# Substitutions in an antibody Fv against a bacterial polyketide cyclase

The target is a bacterial polyketide cyclase: MHQVNRIIDAPAAAVWRVLIDTREWPLWGPSVRAVESPSPLIGPGLRGRIQTPVGLWLPFEITRWEPEHAWAWRIAGLDATGHRVAALDPGRCCVTFDIPRWAPFYRLVCDVALRRIEDRARP

The starting Fv, with VH and VL each numbered sequentially: VH: QVELVQSGAEVKKPGESLKISCKGSGYTFTEFSIGWVRQAPGKGLEWMGEIDPEDSQIEYSPSFQGQVTISADKSISTAYLQWSSLKASDTAMYYCARDINRRGIYYYWGQGTLVTVSS VL: DIALTQPASVSGSPGQSITISCTGTSSDIVIYDIVSWYQQHPGKAPKLMIYEATERPSGVSNRFSGSKSGNTASLTISGLQAEDEADYYCSSVDYIANYVVFGGGTKLTVL

The predicted pose of the binder on its target:
């Protein structure tokens, strides 16, 4: 399976907000140093640029959008990660990242990201 | 308990072939990748590559691509590292280690297989 | 191409704290959140001491801690003991080119 998940001790809505807010991406995404986006929050078909930690800017496009549930993107023409949130109860959710087949070692980056997302989403 | 048991030490001449093994036990073999790490005498660790036994997907270090063959036989829970023609510079300790879903984290290691290649 | 640079050796006295650095090329700095540290005694297989830059596996003493700052990941050993004398390797992953890299290793001597 090309996915990683984590049960996060935070409401699904709080985690969703962290996932879609481009201002939060550098705080939880180890591959994202900075973001240029026409809107602070992403939505369907949104296009922007991310800066890799070595300073290289790459274009991105939101390619999947299911409000409050899932989104995925393409970076520099390559399908990148998918992101899903499912509520377990009012205070917990399961967050799943779908890993592109061309980057199997990205699992480690996703593990770090999921821990950081939990930290960002807690009150 | 998780164990990785490697085949015994080998003494070979340049030009000979060799296949060394790493047998996993105490876990479901196909759920985890197996990496191979080389250590020349008195030198540091060098990652050679790893295999996912579920689908036989292999990643090689750029330094070892085309130099060795990594394989697995999941029916006997065994991974292999193979040379078609050994060189004196292949003299080293070779470790296998279990990786969790291609994270590059090796918690369980085999005991090592010493390969000596000399005239 | 990712390369991880470590000092060739460090030394300390029993009871002291020491720090071993691991510095990558510019491309490596982007993933210092995913650095692992391994300890290797002579004749033995490596042992995982730290993963994901700061996490300790079960069974590893809390005298071992990992950190990162800027272009450098660090392993700190507090309360140095004789059995800490070993070689230490940092490791990271190029998740685009799909390979694992080890640093050159650091020999720790306990005086």
């Amino acid at each position: 399976m090309h996915q990683v998940n984590r049960i996060i001790d935070a409401p699904a809505a709080a985690v969703w907000r962290v996932l879609i807010d481009t201002r939060e991406w550098p705080l939880w995404g180890p591959s994202v140093r900075a973001v240029e986006s026409p809107s602070p929050l992403i939505g369907p078909g949104l296009r922007g640029r991310i800066q890799t930690p070595v300073g290289l800017w790459l274009p991105f496009e939101i390619t999947r959008w299911e409000p409050e549930h899932a989104w995925a993107w393409r970076i520099a023409g390559l399908d990148a990660t998918g992101h899903r949130v499912a509520a377990l109860d009012p205070g917990r959710c399961c967050v799943t990242f779908d890993i592109p087949r061309w980057a199997p070692f990205y699992r480690l980056v996703c593990d770090v990201a999921l821990r950081r997302i939990e930290d960002r989403a807690r009150p | 308990q998780v164990e990785l048991v490697q085949s015994g030490a080998e003494v070979k001449k340049p030009g000979e072939s060799l296949k060394i093994s790493c047998k996993g036990s105490g876990y479901t073999f196909t759920e985890f990748s197996i990496g191979w790490v080389r250590q020349a005498p008195g030198k540091g660790l060098e990652w050679m590559g790893e295999i996912d036994p579920e689908d036989s997907q292999i990643e090689y270090s750029p330094s070892f691509q085309g130099q060795v063959t990594i394989s697995a036989d999941k029916s006997i829970s065994t991974a292999y590292l193979q040379w078609s023609s050994l060189k004196a510079s292949d003299t080293a300790m070779y470790y296998c280690a279990r990786d969790i879903n291609r994270r590059g984290i090796y918690y369980y290691w085999g005991q090592g297989t010493l390969v000596t290649v000399s005239s | 191409d990712i390369a991880l640079t470590q000092p060739a050796s460090v030394s300390g006295s029993p009871g002291q704290s020491i720090t071993i650095s691991c510095t990558g090329t510019s491309s490596d700095i982007v993933i210092y959140d995913i650095v692992s540290w391994y300890q290797q005694h002579p004749g033995k297989a490596p042992k995982l001491m730290i993963y994901e830059a700061t996490e300790r596996p079960s069974g590893v003493s809390n005298r071992f801690s990992g950190s990162k700052s800027g272009n450098t990941a660090s392993l700190t050993i507090s309360g140095l003991q004789a059995e800490d004398e070993a070689d230490y390797y940092c490791s990271s992953v190029d998740y685009i080119a799909n390979y694992v890299v080890f640093g050159g290793g650091t020999k720790l001597t306990v005086l």

Every structure and outcome here reflects a computed prediction of the interface, not a laboratory measurement.

## Step 1: VH D to E at position 99, R to G at 103, I to V at 105

This triple variant is predicted to bind far more strongly than the starting design. VH D99 only grazes target F105, whereas the longer E99 forms a salt bridge with target R107. VH G103 gives up the arginine's packing on target R107, L108 and D111 and its salt bridge to D111, while VH V105 loosens contact with L108.

Elsewhere, VH D55 gains a hydrogen bond to target H2, and VL D28 and V30 meet target P53 and P30, respectively. A slimmer CDR-H3 may let the other loops settle closer, though no substitution is isolated. All three carry forward as the baseline.

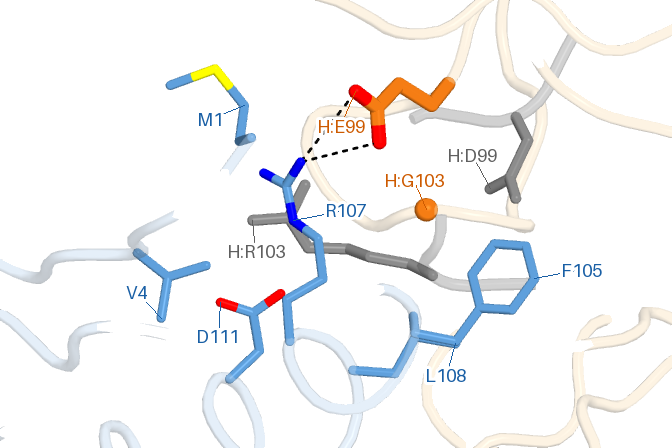
VH R to G at position 103 and D to E at 99, with old side chains gray, new ones orange, and target residues including R107, L108 and D111 blue. Here and below, any dashes link polar atoms that lie close in one sampled model; the discussion ignores those that don't recur across predictions.

## Step 2: VL N to R at position 98

Arginine at this CDR-L3 position strongly disfavors predicted binding. VL N98 hydrogen-bonds to the backbone of target W102 and rests against P104 and F105. The variant cannot be placed reliably, so its contacts are unknown. A long, charged side chain probably fits poorly where a compact amide reaches the backbone. The baseline stays.

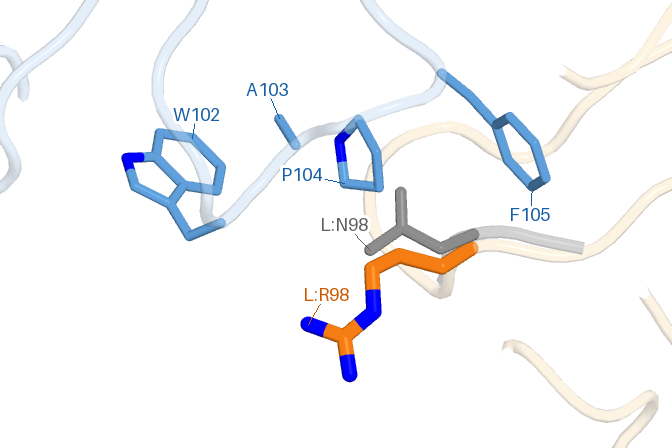
VL N to R at position 98, with target W102, P104 and F105.

## Step 3: VH D to Y at position 55, Q to K at 57; VL Y to I at 99

Modelled affinity after these substitutions stands far below the baseline's. VH D55 hydrogen-bonds to target H2 and pairs with target R101, whereas tyrosine merely brushes target M1. VH Q57 hydrogen-bonds to the R101 backbone, but lysine finds no lasting partner. Either residue at VL 99 only skims target F105. The lost polar contacts in CDR-H2 are the likeliest cause, and none of the substitutions is kept.

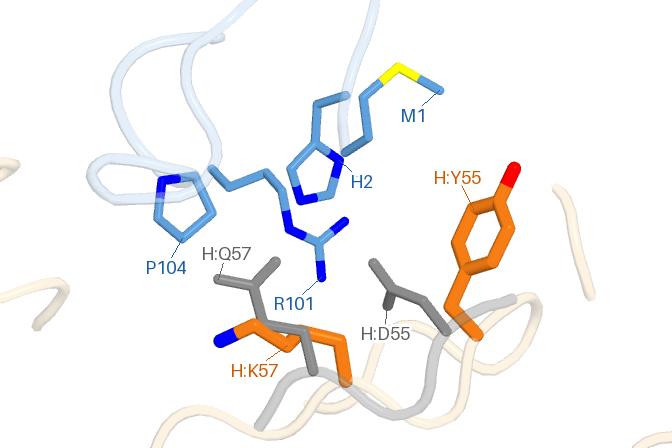
VH D to Y at position 55 and Q to K at 57, with target M1, H2 and R101.

## Step 4: VH E to D at position 99, G to L at 103

In the prediction, this pair seems to bind far less strongly than the baseline. VH E99 normally pairs with target R107, and VH G103 lightly touches R107 and L108. The variant has no dependable placement. Aspartate may fall short of R107, or leucine may crowd the target helix; this step cannot separate the two. Both are dropped.

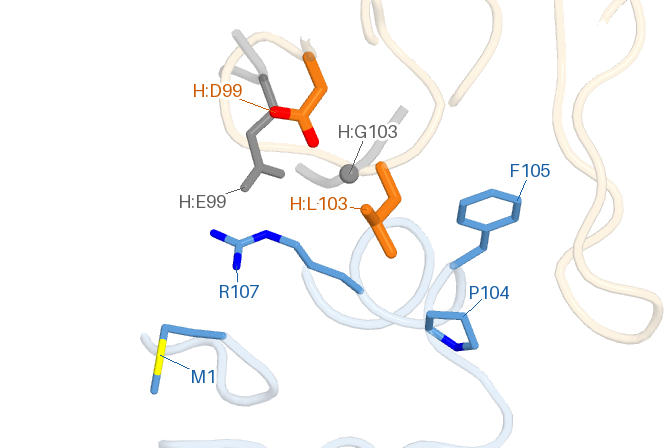
VH G to L at position 103 and E to D at 99, with target P104, F105 and R107.

## Step 5: VL I to Q at position 34

Glutamine at this CDR-L1 position heavily disfavors computed binding. It lies against target L108, as isoleucine does, but VL V30 loses target V109 and VL E52 loses target V112. A polar amide plausibly suits this hydrophobic helix face poorly and disturbs nearby packing. The baseline keeps isoleucine.

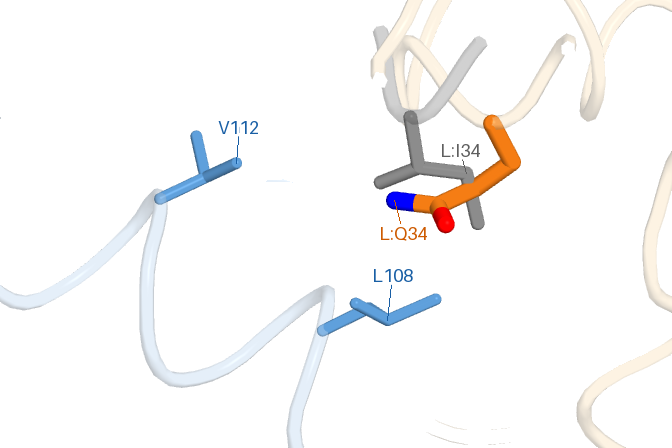
VL I to Q at position 34, with target L108 and V112.

## Step 6: VL I to T at position 29, I to L at 34

Predicted affinity after these two substitutions rises above the baseline's. VL L34 contacts target V109 as well as L108, where isoleucine reaches only L108. VL T29 grazes target P53, while I29 has no consistent contact. Leucine's different branching may fit the helix better while remaining hydrophobic, although threonine could also contribute. Both enter the baseline.

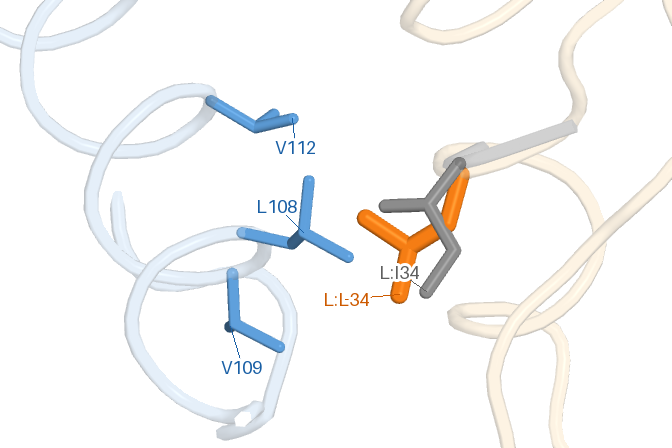
VL I to L at position 34, with target L108, V109 and V112.

## Step 7: VH E to D at position 99

The aspartate variant is expected to bind about as strongly as the baseline. The shorter acid loses the salt bridge to target R107 and just brushes F105. VH E50 also loses its bridge to R107, and VL V93 leaves target L108. Perhaps in compensation, VH N101 meets R107 and VL E52 meets L108.

The baseline retains E99, but its salt bridge looks dispensable. By inference, VH L103 is the more likely culprit in step 4.

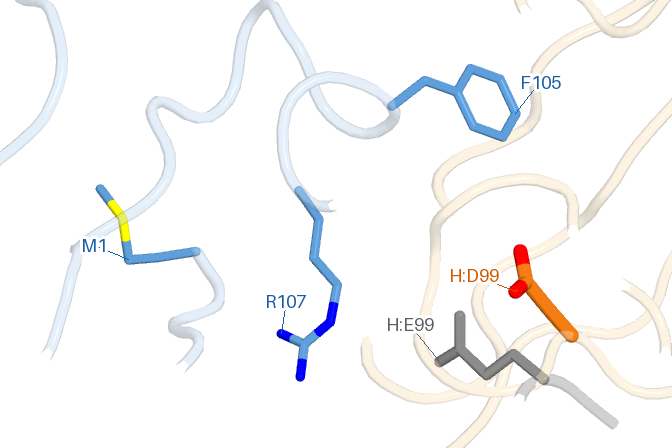
VH E to D at position 99, with target F105 and R107.

## Step 8: VH D to E at position 55; VL L to W at 34, Y to M at 95

Together these substitutions sharply disfavor predicted binding. In the baseline, VH D55 pairs with target R101, VL L34 covers target L108 and V109, and VL Y95 lies against target F105, Y106 and V109. No trustworthy arrangement emerges for the variant. Tryptophan's bulk, the loss of the tyrosine ring or the longer acid could each be responsible. None carries forward.

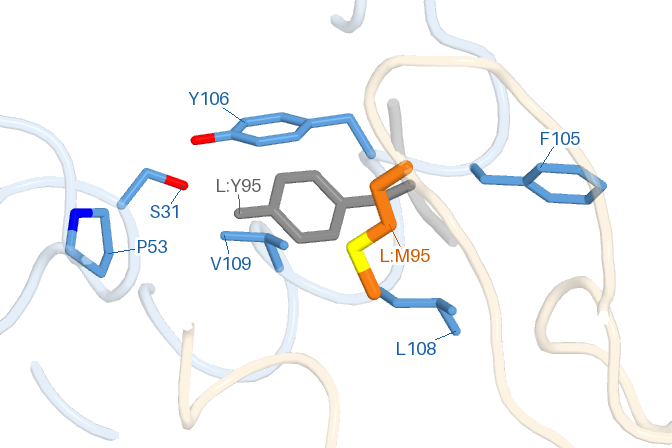
VL Y to M at position 95, with target F105, Y106 and V109.

## Step 9: VH F to D at position 32

Computed affinity with aspartate here stands roughly level with the baseline's. Neither side chain holds a contact with the target. VL E52 gains target L108, while VH E50 loses its bridge to target R107 and VL V93 loses target F105, with little apparent net effect. The baseline is unchanged.

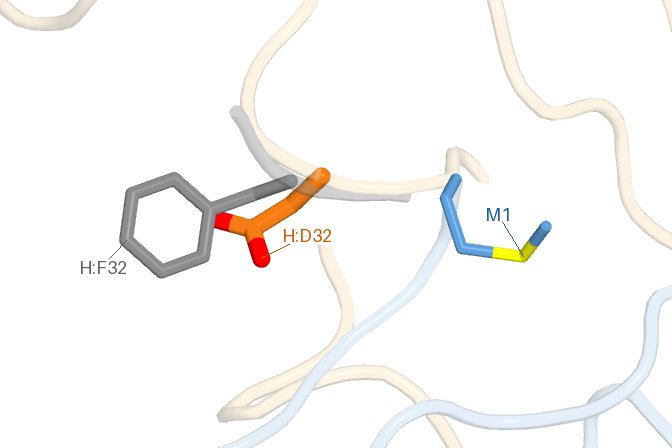
VH F to D at position 32, with target M1.

## Step 10: VH F to I at position 32

The isoleucine variant is predicted to bind about as well as the baseline. Like phenylalanine, it makes no persistent target contact. Aromatic, acidic and aliphatic residues fare alike, which suggests that this position lies outside the working interface. Phenylalanine stays.

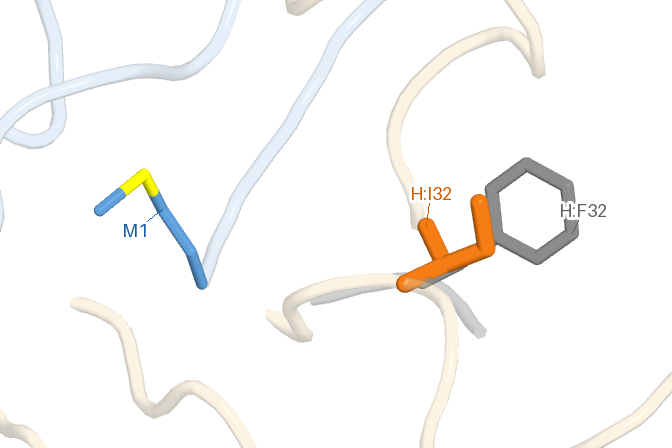
VH F to I at position 32, with target M1.

## Step 11: VH R to K at position 102

Lysine at this CDR-H3 position has an essentially neutral influence on modelled binding. Arginine skims target Q3, V4 and R107, while lysine settles against V4. Exchanging one long cation for another apparently changes little, and the baseline keeps arginine.

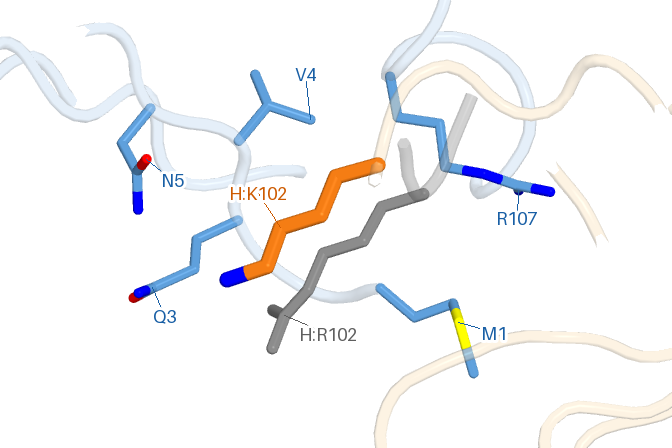
VH R to K at position 102, with target Q3, V4 and R107.

## Step 12: VH R to K at position 102; VL V to H at 30

Predicted affinity after this pair falls far below the baseline's. In place of arginine's glancing contacts, VH K102 now makes a backbone-to-backbone hydrogen bond with target L108 and a salt bridge with D111. VL E52 also gains L108. VL H30 keeps valine's contacts with target P30 and P53 and hydrogen-bonds to the P30 backbone, but loses target V109.

Since lysine alone is neutral, suspicion falls on histidine, alone or in combination. Its larger, polar ring may fit poorly beside the prolines. Added hydrogen bonds need not improve a design, and neither substitution is kept.

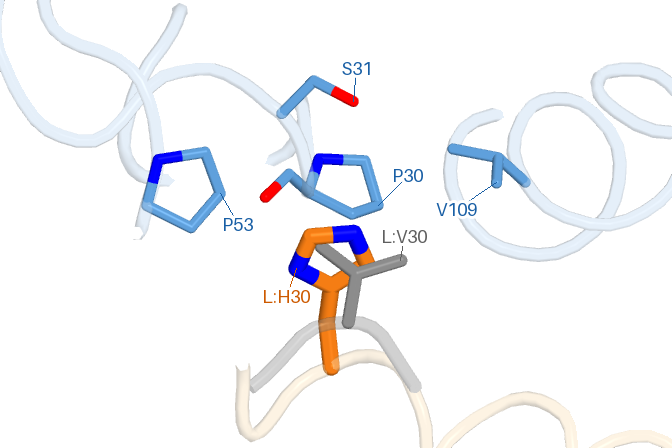
VL V to H at position 30, with target P30, P53 and V109.

## Step 13: VH R to S at position 102

In the prediction, the serine variant seems to bind more strongly than the baseline. Where arginine only grazes target Q3, V4 and R107, serine sits against target L108 and D111. VH D52 also gains target M1, and VL E52 gains L108. A small, uncharged residue may let the loop approach the helix near R107 more comfortably than arginine or lysine does. Serine joins the baseline.

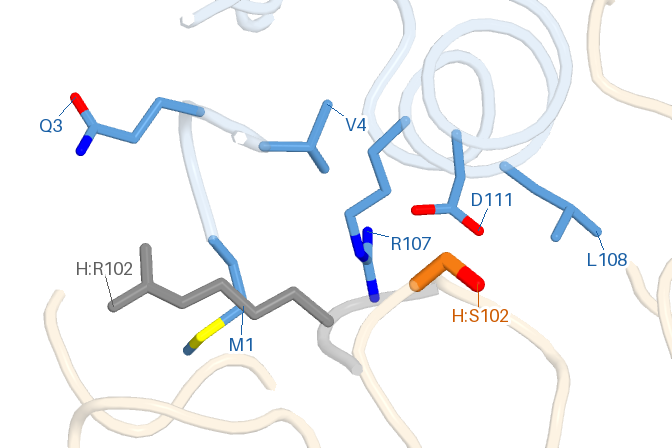
VH R to S at position 102, with target V4, R107, L108 and D111.

## Step 14: VH E to M at position 50, G to D at 103

These two substitutions disfavor predicted binding. VH M50 preserves the contact with target F105 but cannot replace glutamate's salt bridge to target R107. VH D103 presses on F105, which glycine only brushes. VH S102 loses target D111, and VL V30 loses target S31. Because step 7 tolerates losing the R107 bridges, an acid crowded against a hydrophobic ring may be the larger problem, though the effects are not separated. The baseline stays.

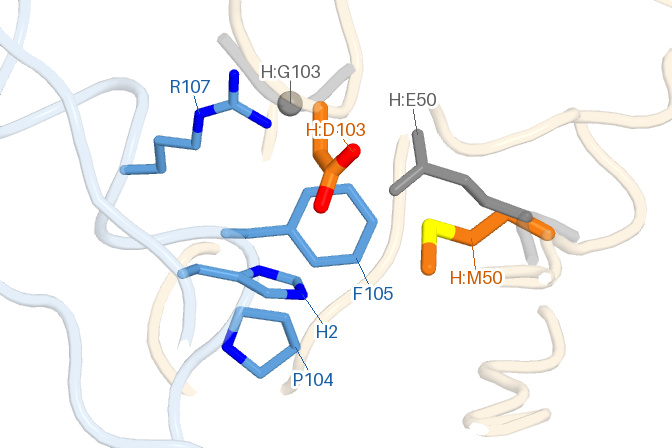
VH G to D at position 103 and E to M at 50, with target F105 and R107.

## Step 15: VL L to F at position 34, N to S at 98

Modelled affinity after this pair stands below the baseline's. VL F34 adds target V112 to leucine's contacts with L108 and V109. VL S98 still touches target P104 and F105 but lacks asparagine's hydrogen bond to the W102 backbone. VH D55 gains packing against target H2, while VH S102, VH V105 and VL V30 lose target D111, L108 and S31, respectively. The larger ring may displace its neighbors, or the missing hydrogen bond may matter more. Neither substitution is kept.

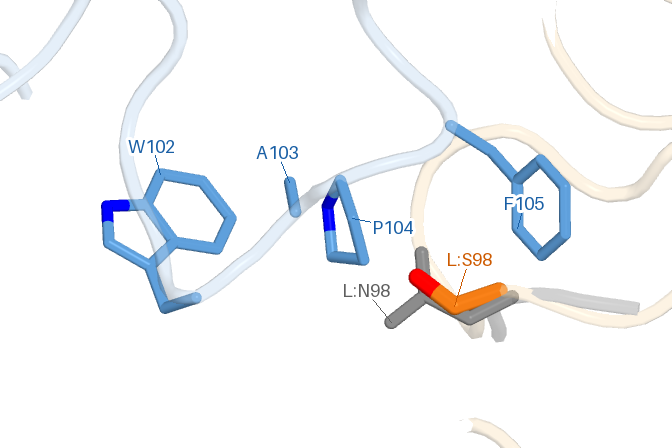
VL N to S at position 98, with target W102, P104 and F105.

## The resulting design

The best design is the baseline from step 13, predicted to bind far more strongly than the start. It carries VH E99, S102, G103 and V105, with VL T29 and L34.

Its sequence: VH: QVELVQSGAEVKKPGESLKISCKGSGYTFTEFSIGWVRQAPGKGLEWMGEIDPEDSQIEYSPSFQGQVTISADKSISTAYLQWSSLKASDTAMYYCAREINSGGVYYYWGQGTLVTVSS VL: DIALTQPASVSGSPGQSITISCTGTSSDTVIYDLVSWYQQHPGKAPKLMIYEATERPSGVSNRFSGSKSGNTASLTISGLQAEDEADYYCSSVDYIANYVVFGGGTKLTVL

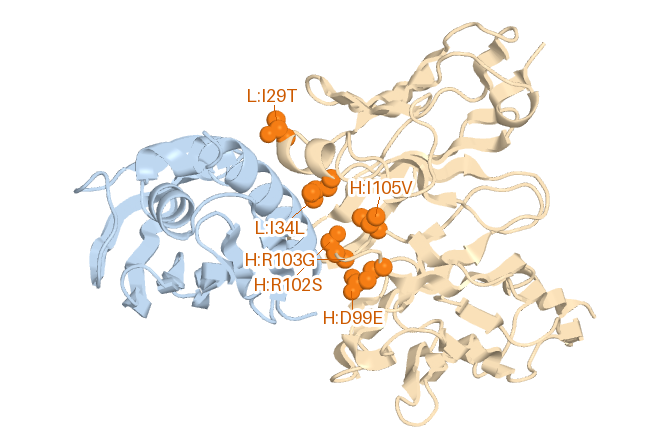
The final complex, with the target pale blue, the binder pale orange and side chains that differ from the start as orange spheres.

## What this target wants from a binder

The predictions favor hydrophobic cover over the target helix bearing F105, L108 and V109. VH W47 and VL V93 and V100 surround F105, while VL L34 and Y95 continue along the helix. Medium aliphatic side chains fare best at VL 34, and valine is preferred to histidine at VL 30.

Around this core, the favored designs keep VL N98 and VH Q57 as amides that hydrogen-bond to the target backbone. Acids face the target's arginines: VH D55 meets R101, VH E50 and E99 meet R107, VL E52 and E55 meet R115, and VL D33 meets R116. The R107 bridges appear replaceable, and those to R115 and R116 go untested.

In CDR-H3, the predictions favor small residues: serine at VH 102 and, on evidence from combined substitutions, glycine at VH 103. They argue against glutamine at VL 34 and arginine at VL 98 and, less certainly, against aromatics at VL 34, bulk or charge at VH 103, and giving up the polar contacts of CDR-H2.